The starting design is an 81-residue minibinder set edge to edge with a strand of its target, a single domain-containing protein from sand flies (Phlebotominae).

Target sequence: MSLSGLIIICVSIGFLAQHEAATFIALPNKNPDHPGKCWDSEHNVTWSIGESITVGECIRLTCHEDLSYSGASCSPKSVVVDGFECKDLPMDLSRNYPDCCPKLQCVGEDGQIIVF

Starting design: GISVEEMLDRFQRRFEEFRREQERREGREVEVEVERYIEELGGKEYAILKFRFEGREAIFGATEDTFERIEEKQLRILRSL

Structure prediction before any mutation:
Amino acid sequence: MSLSGLIIICVSIGFLAQHEAATFIALPNKNPDHPGKCWDSEHNVTWSIGESITVGECIRLTCHEDLSYSGASCSPKSVVVDGFECKDLPMDLSRNYPDCCPKLQCVGEDGQIIVF
Amino acid sequence: GISVEEMLDRFQRRFEEFRREQERREGREVEVEVERYIEELGGKEYAILKFRFEGREAIFGATEDTFERIEEKQLRILRSL
């Protein structure tokens, strides 16, 4: 199998199987200055139980009742459309997650443009 | 020929079958999100379907003349999950 053939096979197999949004759970990190609230020291933010905020590079942080919190980053996107070539557009950090996540700009053979 | 609405229905039906299969295997509800719409580009209608599963997103798009190939790719991708 040539290198070209291997690349095509890997792309077809890898669209959904290799990529997922990074998620995490942070243990409670109590801050005496903000009792009863979640605190993320990396971004120096506090927020209330049951709320979600957007920080950093388009990361959603959600505060849980035990003051642990979970986070989610942007999901990679796969495009299955013949005749289009796609690239990631930059994040829009003026928006909240997930609207801040990179979109895909896809260009067709005739120059048509569609954004996902 | 196949209409854009029929293409969308077939894409969505296969994702619903996938969801039911995953729920049977996992013994719990599985989140599968599907958005569908039509996009007109260069005088052609595209059946667009966005599929999200376990933090991964795939976007399928087909016209009447590409639908058979795109449907085959959908099935292959779903089998790999």

The binder's third strand pairs with target S78 and V80 through backbone hydrogen bonds. Its first two strands cover target V81, F84, I114 and F116, a hydrophobic patch, while its second helix rests on target V80 and forms salt bridges with target D82.

All structures and outcomes here are computed predictions, with nothing measured in a lab. Each step makes substitutions in the best binder so far, called the reference.

## Step 1: E39K

E39K may leave the binder about as potent as the reference in predicted binding, and it is not kept. Glutamate and lysine at this first-strand position both lie against target I114, suggesting that the side chain's hydrocarbon stem matters more than its charge.

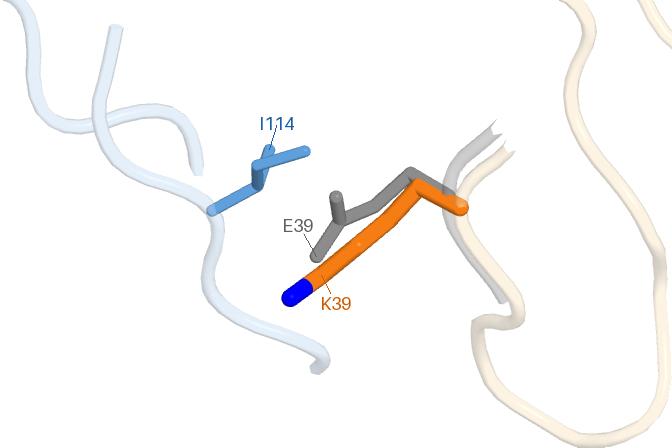
E39K beside target I114, with the old side chain gray, the new one orange and the target blue. Throughout, dashed lines are the polar contacts of just the one model drawn; the text goes by what most predictions agree on, which may be fewer bonds.

## Step 2: L41N, R56M, E57S

With L41N, R56M and E57S, the binder is predicted to hold the target far less firmly. In the reference, L41 covers target F84 and I114, R56 lies along target L16, H19 and E20, and E57 forms a salt bridge with target K77. The variant cannot be placed reliably, and any of these changes could be responsible.

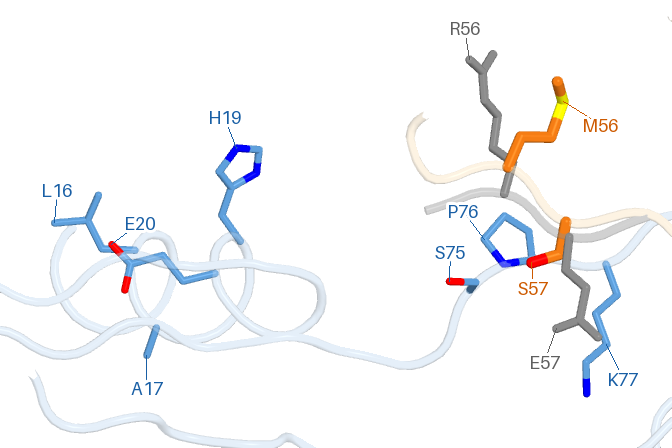
E57S and R56M near target L16, H19, E20 and K77.

## Step 3: E39S, E57R, I59V

Here's the takeaway for E39S, E57R and I59V: predicted binding deteriorates sharply. Binder I59 normally sits mid-strand against target K77, V79 and F116. Valine may fill that space less well, but with accompanying substitutions and no trustworthy complex, this is a guess.

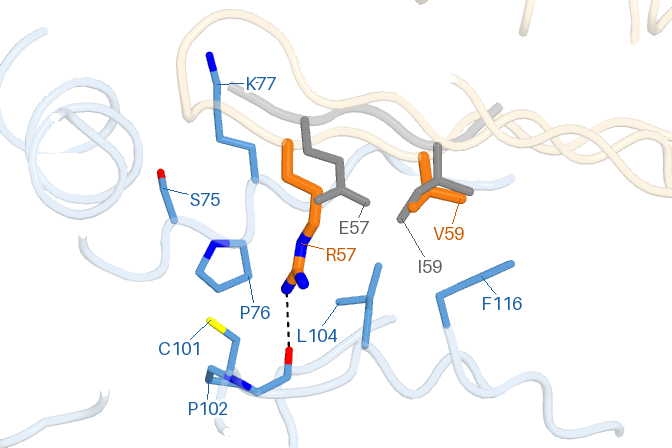
I59V and E57R with target P76, K77 and F116.

## Step 4: I48V, E54F, R56G

Together, I48V, E54F and R56G are a strongly affinity-reducing change in the prediction. They shorten the side chain that meets target F116, put a ring near target E20, and remove the arginine along target L16, H19 and E20. Glycine may also loosen the pairing strand, though no dependable arrangement emerges to show it.

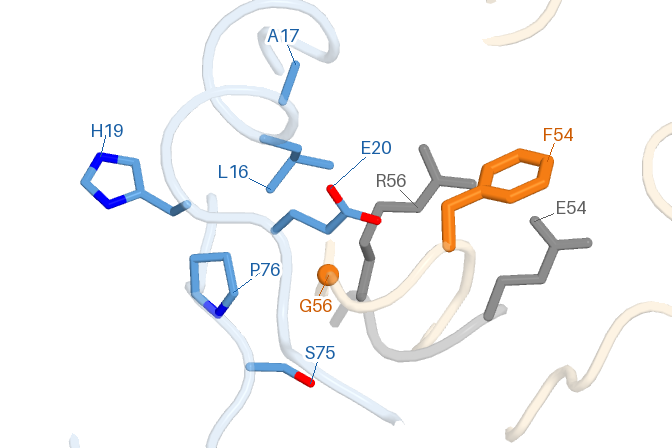
R56G and E54F near target L16, H19 and E20.

## Step 5: I48V, A58V, R69V, I70L

The variant with I48V, A58V, R69V and I70L behaves as a badly compromised binder when modelled. Its position is uncertain, but valine cannot reproduce the salt bridge from binder R69 to target D82. The other changes, beside target F116, S78 and V80, may add to the cost.

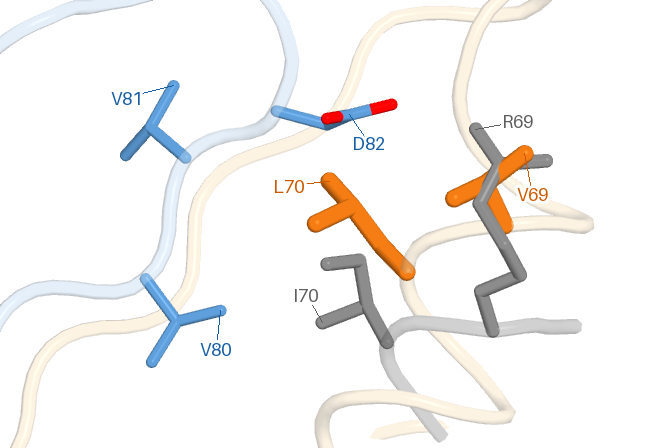
I70L and R69V beside target V80, V81 and D82.

## Step 6: A58G

The A58G variant is predicted to engage the target far less strongly than the reference does. Binder A58 only grazes target S78, so lost contact hardly explains why the variant finds no settled placement. More plausibly, flexible glycine destabilizes the strand that must pair with the target.

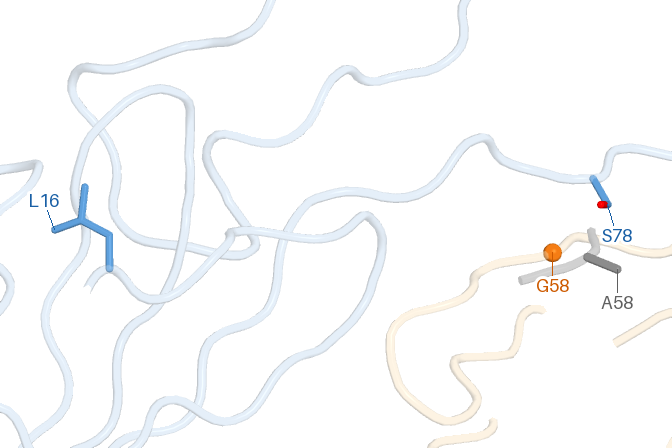
A58G with target L16 and S78.

## Step 7: D9R, I70L, S80N

D9R, I70L and S80N may render the binder less potent than the reference, by prediction. Of these helical residues, only I70 steadily touches the target, at V80. Leucine's different branching might fit less well, but the complex is too uncertain to tell.

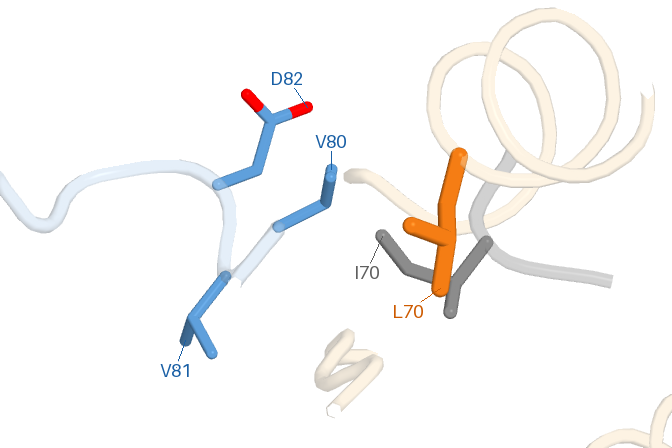
I70L next to target V80, V81 and D82.

## Step 8: L41K, E57N, S80E, L81M

With L41K, E57N, S80E and L81M, the binder is expected to hold the target less firmly. A charge replaces the leucine on target F84 and I114, and the acidic partner of target K77 goes. Binder S80 and L81 have no steady contacts to lose. Without a reliable structure, the cause stays open.

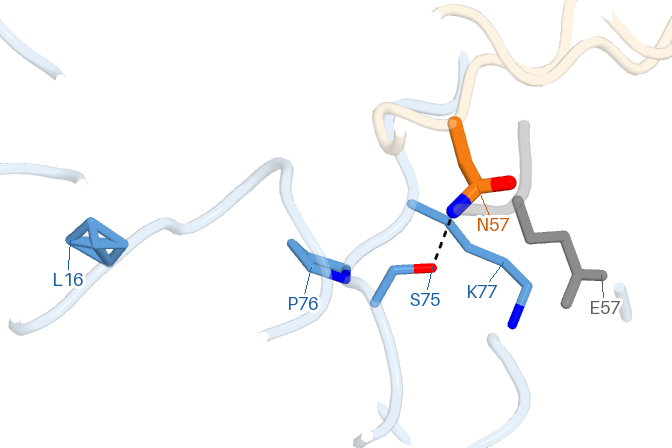
E57N near target S75, P76 and K77.

## Step 9: Y46V

The takeaway for Y46V is that computed binding deteriorates greatly. In the reference, this second-strand tyrosine lies against target V81 and F84, whereas the variant has no convincing fit. Valine is hydrophobic too, but probably lacks the reach and broad surface of the ring.

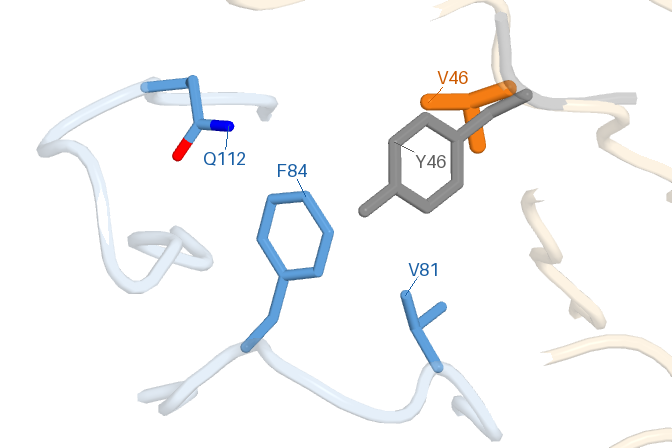
Y46V with target V81, F84 and Q112.

## Step 10: E21Y, R56Q, G61L, I70F

The combination of E21Y, R56Q, G61L and I70F is predicted to reduce affinity. Binder E21 has no steady contact, but R56 lies along the target's H19 region, G61 hydrogen-bonds to the backbone of target V80, and I70 leans on that same valine. The variant's placement is unresolved, and the effects cannot be separated.

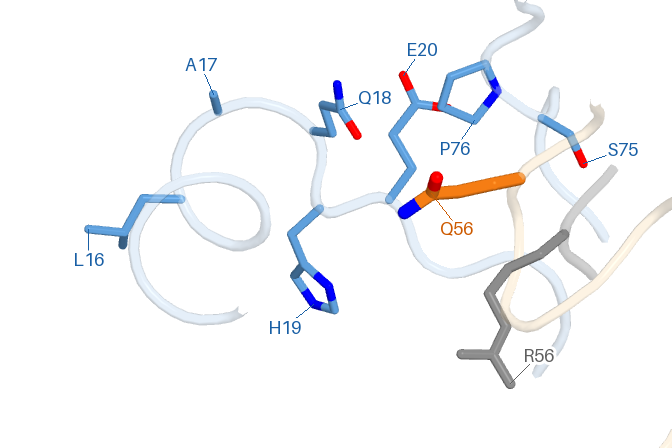
R56Q near target L16, H19 and E20.

## Step 11: Y46L, G55V, A58W, I70K

Modelled with Y46L, G55V, A58W and I70K, the design behaves as a severely compromised binder, with no clear docking position. Losing the ring on target V81 and F84 echoes step 9. Putting a charge beside target V80, or restricting the loop glycine that bonds to target S75, could also hurt.

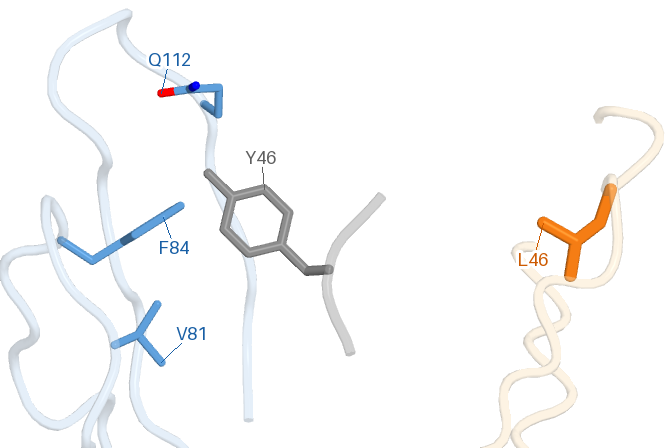
Y46L, overlaid on the reference pose, with target V81, F84 and Q112.

## Step 12: F60Y

The F60Y variant is predicted to engage the target more strongly than the reference does, and it becomes the new reference. Either ring rests on target V80, while binder I70 now also reaches target V81 and D82. The added hydroxyl has no evident partner, so the gain may come from closer seating of the second helix.

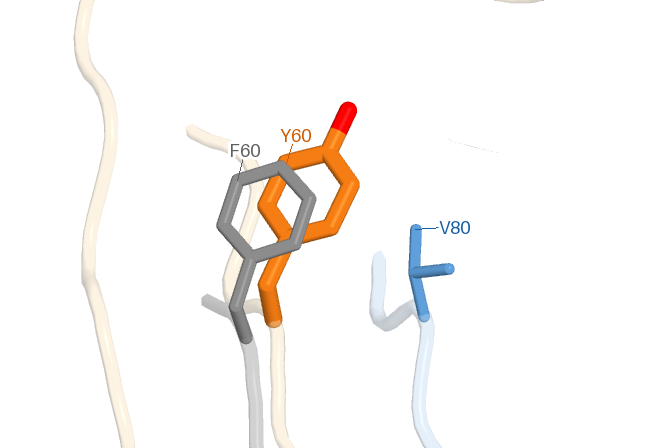
F60Y beside target V80.

## Step 13: E54N, A58Y, G61M

E54N, A58Y and G61M may render the binder far less potent in predicted binding. They remove a negative charge near target E20 and enlarge third-strand residues beside target S78 and V80. The variant cannot be positioned with confidence, and the old contacts do not explain the loss.

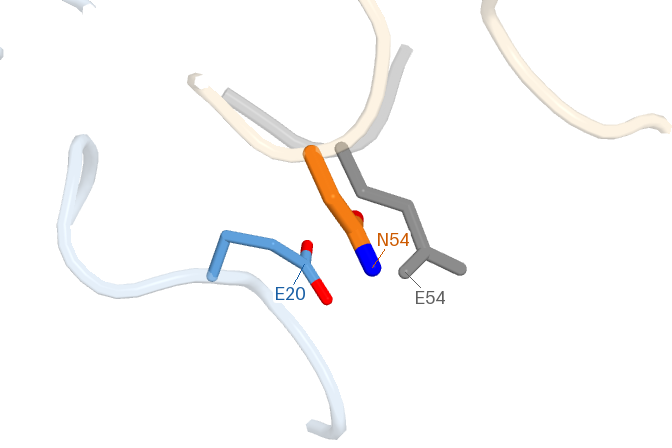
E54N, overlaid on the reference pose, near target E20.

## Step 14: G61L, T66R, I70Y

With G61L, T66R and I70Y, the modelled binder holds the target far less firmly. In the reference, T66 touches target D82, I70 spans target V80 to D82, and G61 pairs with target V80. Enlarging them all may crowd this stretch, although no reliable structure confirms that.

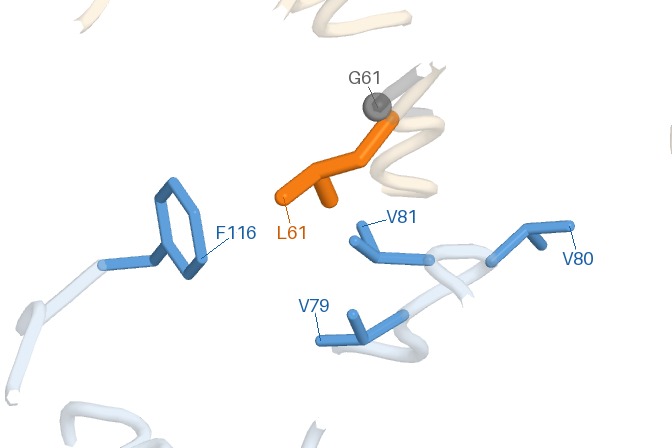
G61L, overlaid on the reference pose, with target V79, V80, V81 and F116.

## Step 15: I48V

For I48V, the takeaway is that predicted binding deteriorates. Both the reference's isoleucine and the new valine only brush target F116, yet the binder shifts position. The extra methyl group may support the packing that seats the binder's sheet against the target.

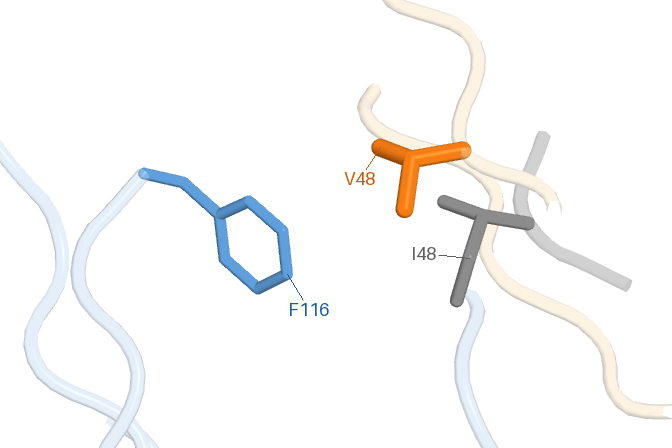
I48V beside target F116.

## Step 16: E54N, G61M, S80N

Together, E54N, G61M and S80N are predicted to be a strongly affinity-enhancing change, and all enter the reference. Binder M61 keeps the backbone bond to target V80 and adds a flexible, nonpolar side chain against target V81, F84, I114 and F116. E54N removes a likely repulsion with target E20, while neither new asparagine makes a steady contact.

Filling the hydrophobic patch is an appealing explanation, but no variant isolates it. Step 13 also contains E54N and G61M, with A58Y instead of S80N, so their benefit appears to depend on context.

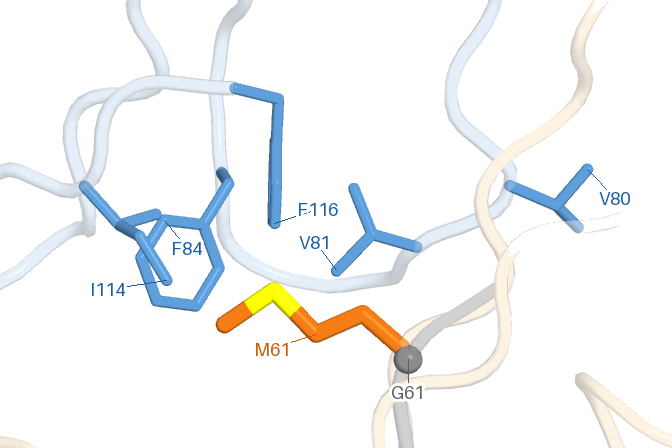
G61M among target V80, V81, F84, I114 and F116, with the old binder laid onto the new pose.

## Step 17: A58Y, Y60F, R76E

The variant with A58Y, Y60F and R76E behaves, in prediction, as a binder about equivalent to the reference, and it is not kept. Binder Y58 now lies against target S78, and binder R56 gains a hydrogen bond to that serine. F60 still covers target V80, and binder position 76 makes no steady contact either way. Added contacts need not bring a net gain.

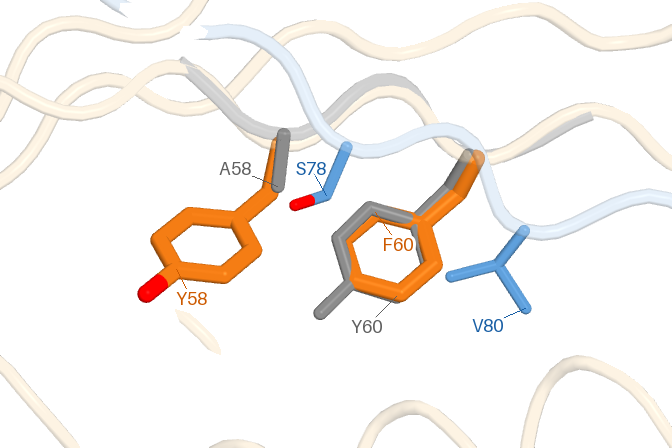
Y60F and A58Y with target S78 and V80, the old binder laid onto the new pose.

## Step 18: V32E, V34N, R69Y

The V32E, V34N and R69Y variant is expected to engage the target far less strongly than the reference does. As in step 5, the arginine that pairs with target D82 is gone and no credible complex emerges. The loop valines have no steady target contact, but making them polar might disturb the binder's own fold.

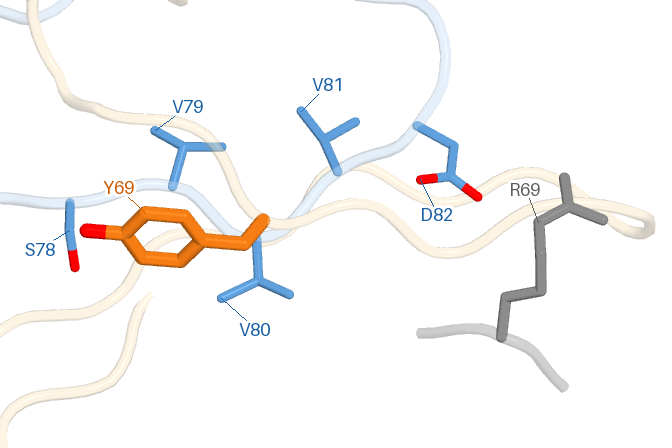
R69Y, overlaid on the reference pose, near target V80, V81 and D82.

## Step 19: R52E, E57K, A58Y, Y60F

R52E, E57K, A58Y and Y60F may render the binder more potent in predicted binding, and all are carried forward. On the second strand, E52 gains a hydrogen bond to target S75, while binder G55 loses its own. K57 keeps the backbone bonds to target P76 and S78 and still lies against target K77 despite their like charges. Binder I59 gains contact with that lysine too.

As in step 17, binder Y58 and R56 engage target S78, and F60 stays on target V80. The difference in outcome therefore points to R52E, E57K or the absence of R76E, without separating them.

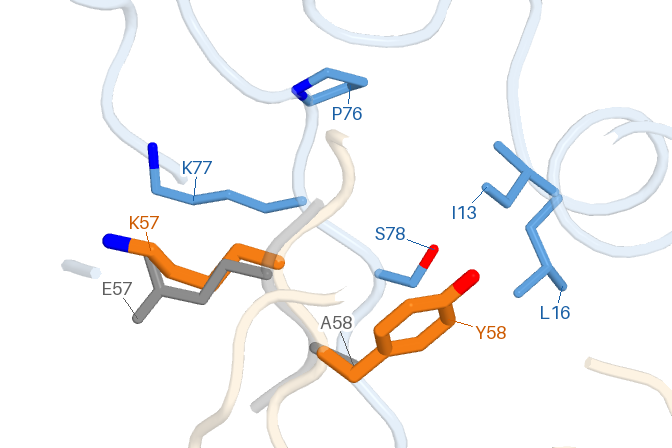
E57K and A58Y with target L16, P76, K77 and S78, the old binder laid onto the new pose.

## The resulting design

The best design overall comes from step 19. It carries R52E, E54N, E57K, A58Y, G61M and S80N, with position 60 back to phenylalanine. Its predicted binding is far better than the start's, and its interface is modelled with confidence.

Final design: GISVEEMLDRFQRRFEEFRREQERREGREVEVEVERYIEELGGKEYAILKFEFNGRKYIFMATEDTFERIEEKQLRILRNL

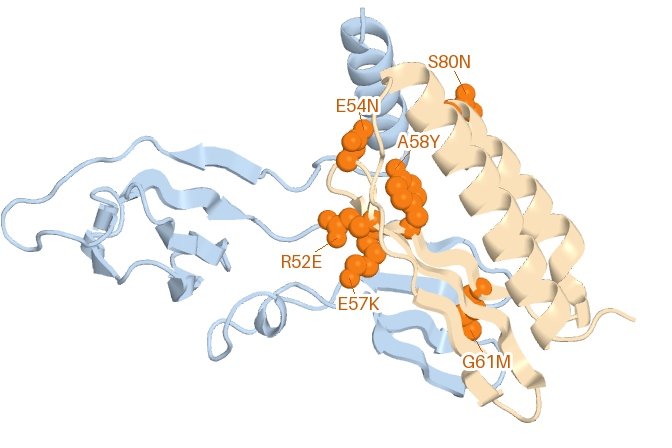
The whole final complex, with the target pale blue, the binder pale orange and side chains that differ from the start as orange spheres.

## What this target wants

The predictions favor a well-ordered binder strand, positions 57 to 61, whose backbone pairs with target P76, S78 and V80. Glutamate or lysine can serve at 57, so a salt bridge to target K77 appears dispensable. Alanine or, in some backgrounds, tyrosine suits 58, and an aromatic ring at 60 covers target V80.

They also favor generous nonpolar coverage of target V79, V81, F84, I114 and F116, supplied by binder L41, Y46, I48, I59 and M61. On the second helix, the best designs keep I70 against target V80 and the positive R69 and K73 beside target D82. A hydrogen-bonding side chain at 52 and a neutral one at 54 accompany gains, though only in combination with other substitutions.

The clearest things to avoid, each predicted to weaken binding alone, are glycine at binder position 58 and valine at 46 or 48. Polar residues at 41 and replacements of R56, R69 or I70 appear only in variants that fare worse, but always alongside other changes, so those warnings are less certain.